Binder design against a ubiquitin-like protein from Fagales

A phenylalanine in a loop of the target, a ubiquitin-like domain-containing protein from Fagales, lies against all three helices of a 63-residue minibinder. Every structure and outcome here is a computer prediction, judged at the interface, with nothing measured.

Target sequence: MVLFKITGGELKPEIEMPPSATILKLKEKIYELLKVEVGRQTLMFGHILMENDRIIDSYFFPQFIMLSLTVTPLLGQPKVNISLKSIDKVENIRIRETQKVAELREKISRRWGIPIKQITLFRLSEEMDDNLLLSAYYISQDSEIEVQIQIDPR

Starting binder: SNEELLQEFLEVVRAQQEIAESEGIDEELMLEKQNEFIGYIDKAKALGLEAKFFRAFKAVIAQ

The two are predicted to dock like this:
Amino acid sequence: MVLFKITGGELKPEIEMPPSATILKLKEKIYELLKVEVGRQTLMFGHILMENDRIIDSYFFPQFIMLSLTVTPLLGQPKVNISLKSIDKVENIRIRETQKVAELREKISRRWGIPIKQITLFRLSEEMDDNLLLSAYYISQDSEIEVQIQIDPR
Amino acid sequence: SNEELLQEFLEVVRAQQEIAESEGIDEELMLEKQNEFIGYIDKAKALGLEAKFFRAFKAVIAQ
Repeated sequence: MVLFKITGGELKPEIEMPPSATILKLKEKIYELLKVEVGRQTLMFGHILMENDRIIDSYFFPQFIMLSLTVTPLLGQPKVNISLKSIDKVENIRIRETQKVAELREKISRRWGIPIKQITLFRLSEEMDDNLLLSAYYISQDSEIEVQIQIDPR
Repeated sequence: SNEELLQEFLEVVRAQQEIAESEGIDEELMLEKQNEFIGYIDKAKALGLEAKFFRAFKAVIAQ
């Protein structure tokens, strides 16, 4: 098994793959985990572009590999659908991948009628930083964001 | 020399193995070594030695 650590964003998931698998299969695994479409994924080993049809074992891959993931931006910066998941409900909203996390928190505050200070956002269990873009957390079509509401934050 | 270059490359491979086998992987150090490793692969390609370096690399990681 080869262990890949995916870099390039705020989330750095680890993925194990058999050395007989193709790079395409690795991208499919990334899609399962992050919901970033395979066709938008560019994987680099340093400056070396990973090619979909090549098997992992054909590369100079040591047992632990750091790959950078770049996500091709959507043309025109359209709104995409994301799922907001809290303890009480799941609600879909539309946002642009290029918006800041702070803008999403403000939108949730207005939409749910909850003071902004009571809202904390998580992506794959990582607390999201207000100053970063949603795209830094690999937010795209059908991504899930966990919304934690703190009733008395003081 | 080409042999000296190969030995330098293999030392980076061994350093990567040592870092990967530690209980807490120092990811910053590993990234630094990964960049050095890629640099040697580039040199090997430029000299027409990629196949030789690949075979040596595979032999080391198989140990």

That phenylalanine is the target's F60, part of an oily surface with F45, F61, P62, F64 and M66. The charged K5, E14 and D57 lie at its edges. Each trial makes two swaps in the binder and is compared with the working design, the best so far.

Do F53W and F54W, in helix 3, improve predicted binding? No, they make it worse. Both phenylalanines rest against target F60. W53 only grazes it, while W54 keeps it and trades target S58 for Y59. The larger rings may fit this spot less well.

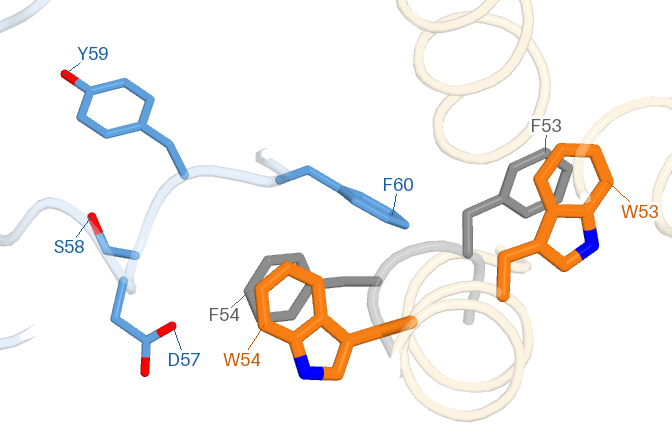
F53W and F54W near target D57, S58, Y59 and F60, with old side chains gray, new ones orange and target residues blue. These views use one predicted model apiece and draw its polar contacts as dashes; some don't hold up in repeat predictions, and the text doesn't count them.

Is predicted binding worse or better with E21R and I38L? Worse. Position 21, in helix 1, has no lasting target contact either way. In helix 2, I38 meets target F45, H47 and I48, but leucine misses H47, suggesting that branching matters even between side chains of equal size.

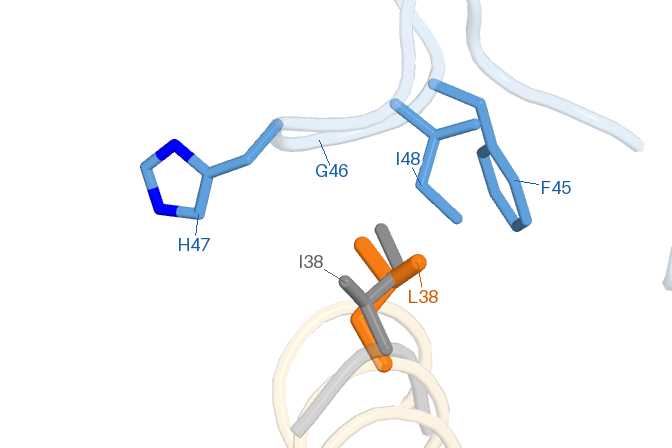
I38L beside target F45, G46, H47 and I48.

Do E27Q and L31V, in helix 2, bring about stronger predicted binding than the working design's? No, it weakens. V31 sits more firmly against target M66 than leucine does, but Q27 reduces a salt bridge with target K5 to a hydrogen bond. That loss may outweigh the relief of removing a negative charge near target E14.

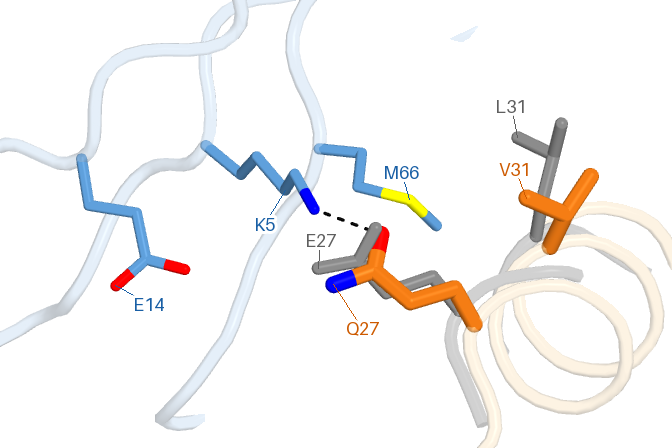
E27Q and L31V with target K5, E14 and M66.

Could Q17T and E50P give the binder a tighter hold? No, the modelled hold is far looser. T17, in helix 1, gains a hydrogen bond to target Q63, but position 50 loses target F60, as do binder F9 and F53. Proline lacks a backbone hydrogen-bond donor and may distort helix 3.

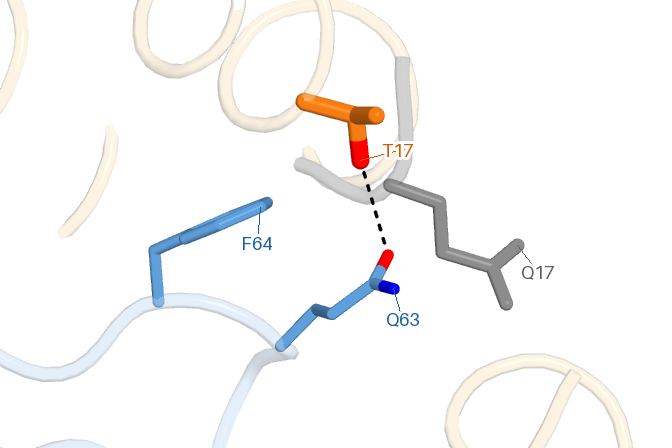
Q17T near target Q63 and F64.

Do I25Y and E27S improve predicted binding? No, it gets worse. In the loop before helix 2, Y25 keeps isoleucine's contact with target F64, reaches L3 and hydrogen-bonds to E14. Small S27 loses touch with the target, and binder D26 takes over the salt bridge to K5. These gains apparently fail to make up for vacating position 27.

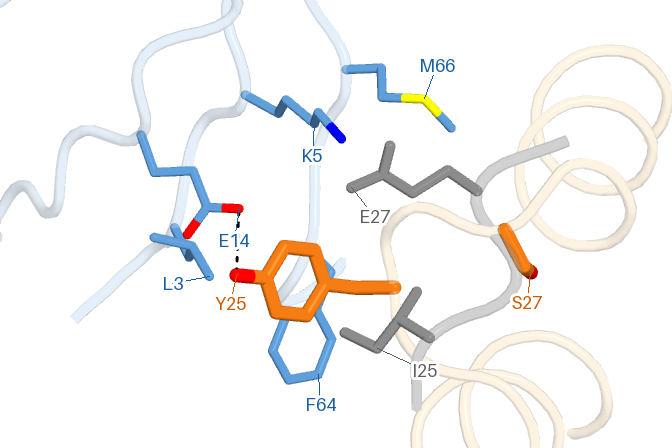
I25Y and E27S with target L3, K5, E14, F64 and M66.

Is predicted binding worse or better with I38V and I41T? Far worse. The shorter V38 keeps target F45 but no longer reaches H47 or I48. T41 still meets target F60, though it brings a hydroxyl to an aromatic surface. Both swaps plausibly thin the oily face of helix 2.

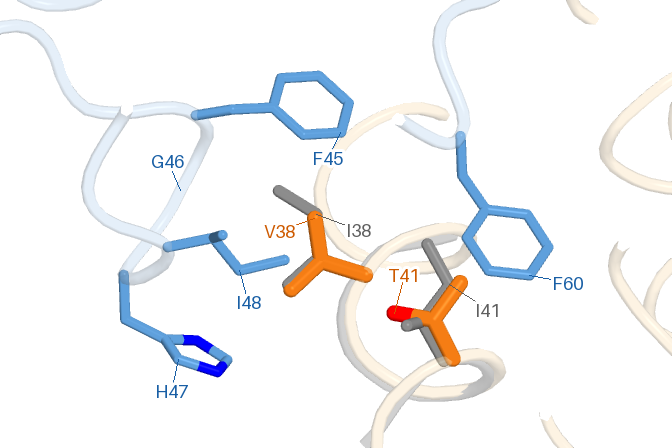
I38V and I41T with target F45, G46, H47, I48 and F60.

Do E27K and F54Y bring about stronger predicted binding? No, it weakens sharply. K27 puts a positive charge beside target K5, probably turning attraction into repulsion. Y54 keeps target F60 but loses S58, and binder F53 slips away from F60.

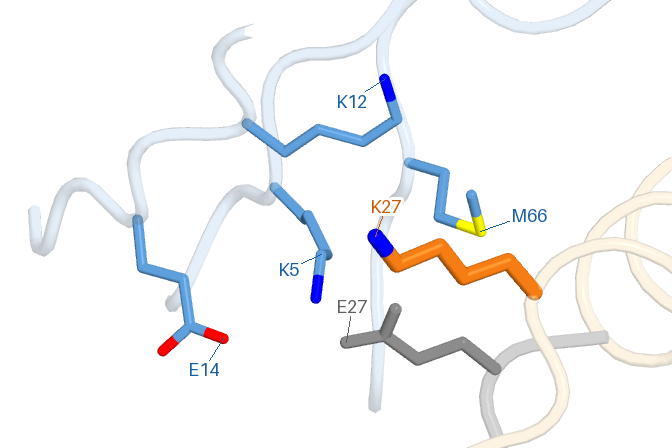
E27K near target K5, K12, E14 and M66.

Could I38W and F54E give a tighter hold? No, the predicted hold is far looser. The complex cannot be modelled reliably, so the new contacts are unknown. Tryptophan may be too bulky against target F45, and glutamate replaces a ring beside target F60 with a charge that D57 could repel.

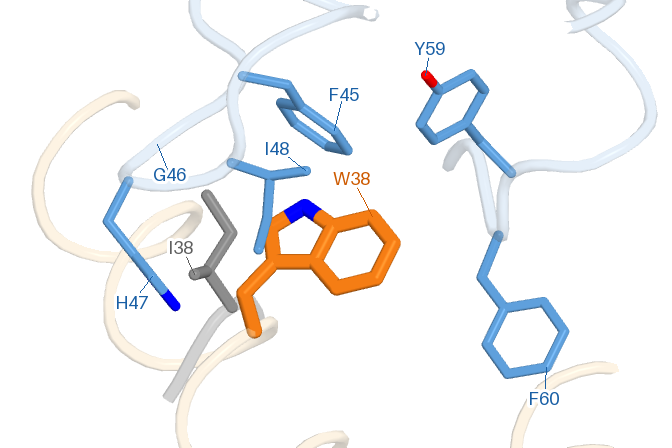
I38W with target F45, G46, H47, I48, Y59 and F60.

Do F37K and I41A, in helix 2, improve predicted binding? No, they make it much worse. F37 spans target F45, F60 and P62, and I41 adds cover for F60. The variant has no trustworthy placement, but putting a charge into this oily patch while shrinking a neighbor is a plausible cause.

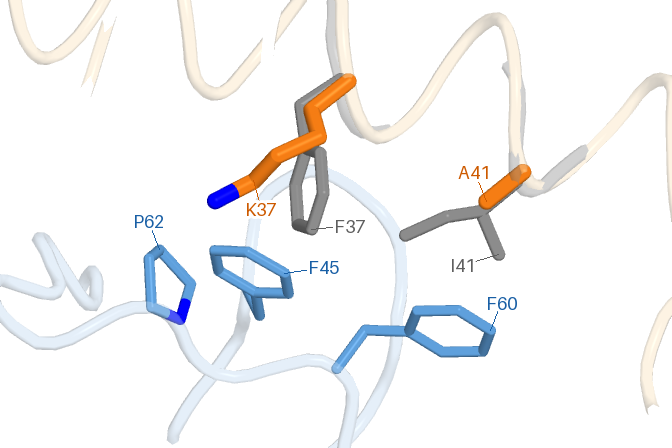
F37K and I41A, laid onto the earlier design's pose, with target F45, F60 and P62.

Is predicted binding worse or better with I25H and F54V? Much worse. H25 only brushes target F64, where isoleucine sits snugly. V54 keeps target F60 but falls short of S58, and binder K58 loses its hydrogen bond to the backbone of target D57. Valine may be too small here.

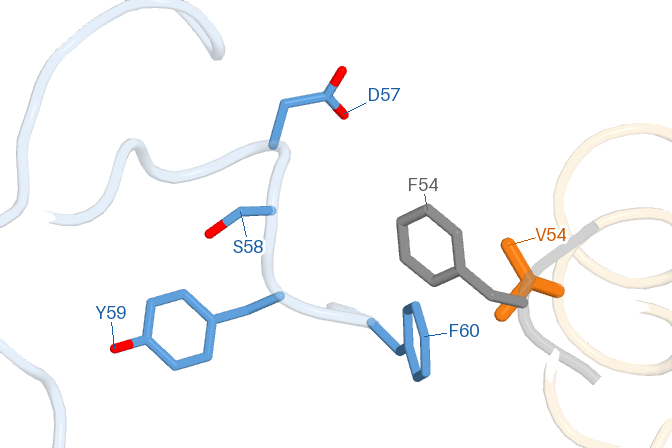
F54V beside target D57, S58, Y59 and F60.

Do M30L and F57Y bring about stronger predicted binding? No, it weakens. L30, in helix 2, meets target F64 and M66 as methionine does. Y57, in helix 3, keeps target F60, F61 and P62 and adds hydrogen bonds to the backbone of F61 and Q63. Binder I25, F54 and K58 each give up some contact, so the new bonds may come at a cost in overall fit.

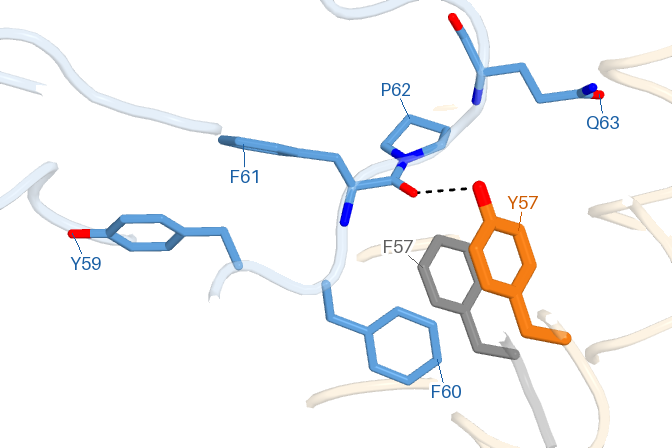
F57Y with target Y59, F60, F61, P62 and Q63.

Could I25D and E27F give a tighter hold? Yes, the modelled hold is tighter. D25 leaves target F64 and takes over the salt bridge to K5, though it lies near the like charge of E14. F27 settles against target T7, K12 and M66. The pair seems to preserve the charge pairing while adding nonpolar contact, and both swaps enter the working design.

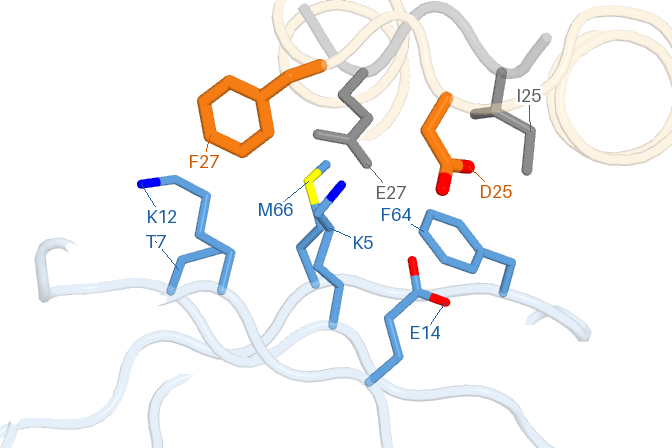
I25D and E27F with target K5, T7, K12, E14, F64 and M66.

Do F27L and F37Y improve predicted binding? No, they make it worse. L27 keeps target K12 and M66 but trades T7 for K5. Y37 keeps phenylalanine's partners and hydrogen-bonds to the backbone of target F60, yet binder F9 loses F60 and K58 loses its backbone bond to target D57. Either the smaller leucine or the added hydroxyl could be responsible.

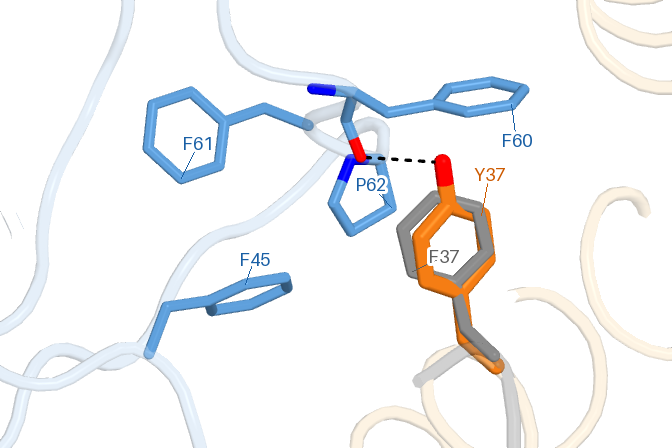
F37Y with target F45, F60, F61 and P62.

Is predicted binding worse or better with L31K and F54R? Neither; it is about unchanged. K31 has only a light touch on target M66, where leucine now sits closely. R54 stays against target F60, forms a salt bridge with D57 and hydrogen-bonds to the backbone of D57 and Y59. These bonds may offset the lost ring, but neither swap is kept.

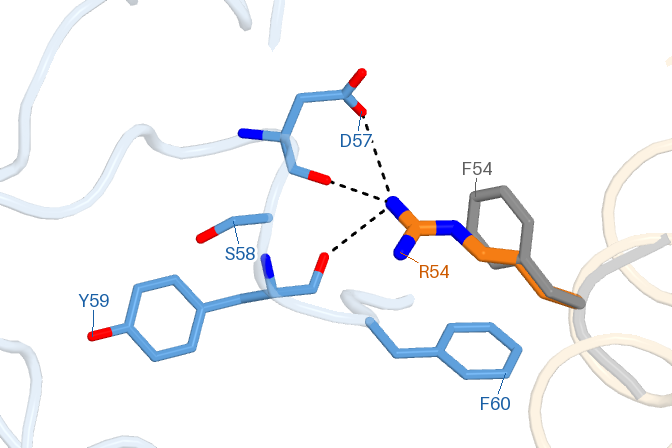
F54R, with the old binder laid onto the new pose, beside target D57, S58, Y59 and F60.

Do Q16M and F37M bring about stronger predicted binding? Yes, stronger binding is expected. In helix 1, Q16 touches target P62 and hydrogen-bonds to the backbone of F64, whereas M16 just skims P62 and I65. M37 keeps only target F45. Elsewhere, binder F27 gains target K5, Q34 gains I65 and I61 gains P62. Flexible methionines may let the helices settle closer, though the contacts do not clearly explain the gain. Both swaps are carried forward.

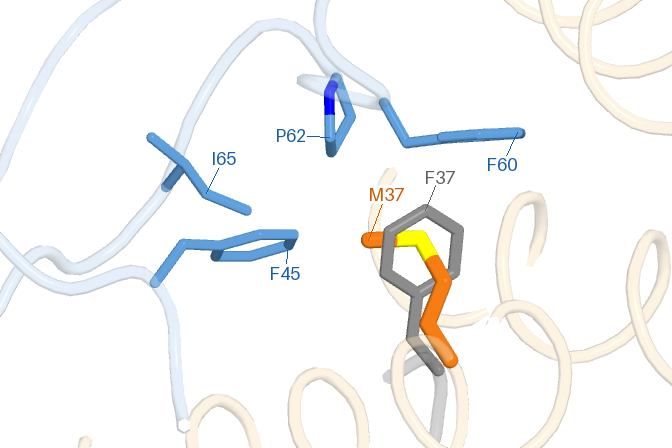
F37M with target F45, F60, P62 and I65.

Could Q34M and F57N give a tighter hold? No, the computed hold is far looser. M34, in helix 2, still meets target F45 and M66, but loses I65 and cannot make glutamine's hydrogen bond to the M66 backbone. Small, polar N57 keeps target F60 but gives up F61 and P62. Both losses may contribute.

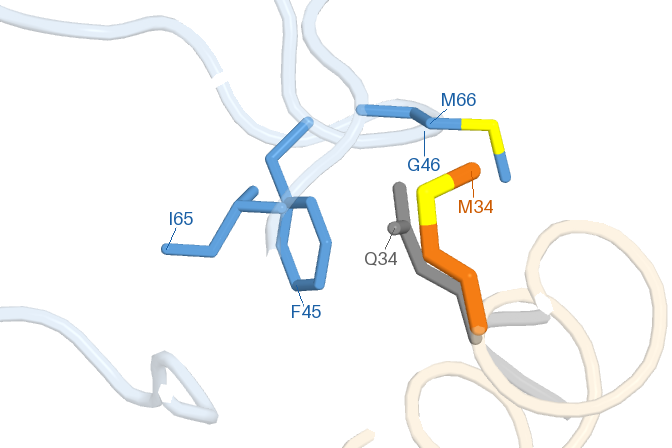
Q34M with target F45, G46, I65 and M66.

Do F27L and F57L improve predicted binding? No, they make it worse. L27 keeps target K5 but loses T7, K12 and M66, while L57 keeps target F60 but loses F61 and P62. Leucine is oily too, so the reach of the broad rings probably matters.

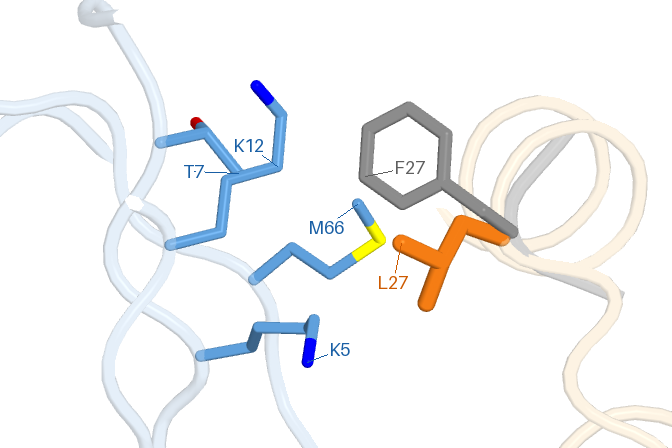
F27L with target K5, T7, K12 and M66.

The best design overall carries Q16M, I25D, E27F and F37M. Its interface is modelled with confidence, and it is predicted to bind far better than the starting binder.

Final binder: SNEELLQEFLEVVRAMQEIAESEGDDFELMLEKQNEMIGYIDKAKALGLEAKFFRAFKAVIAQ

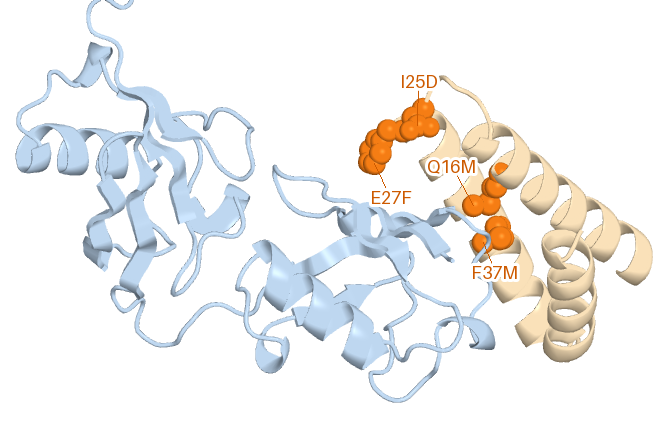
The final complex, with the target pale blue, the binder pale orange and side chains that differ from the start as orange spheres.

Because the swaps come in pairs, preferences at single positions are inferences. The predictions favor close, mostly nonpolar cover for target F60 from binder F9, I41, F53, F54 and F57, with F57 also reaching F61 and P62. Arginine appears tolerable at 54, where it can pair with target D57, as binder K58 does. Against target F45, they favor isoleucine at 38 and methionine at 37, the latter alongside M16. Around target M66, they favor M30, a glutamine at 34 to bond with the backbone, and phenylalanine at 27 combined with aspartate at 25, near target K5.

The predictions discourage lysine at 27 or 37, glutamate at 54, proline at 50, tryptophan at 38, 53 or 54, and smaller side chains at 38, 41, 54 or 57. They also warn against trading close fit for an extra hydrogen bond.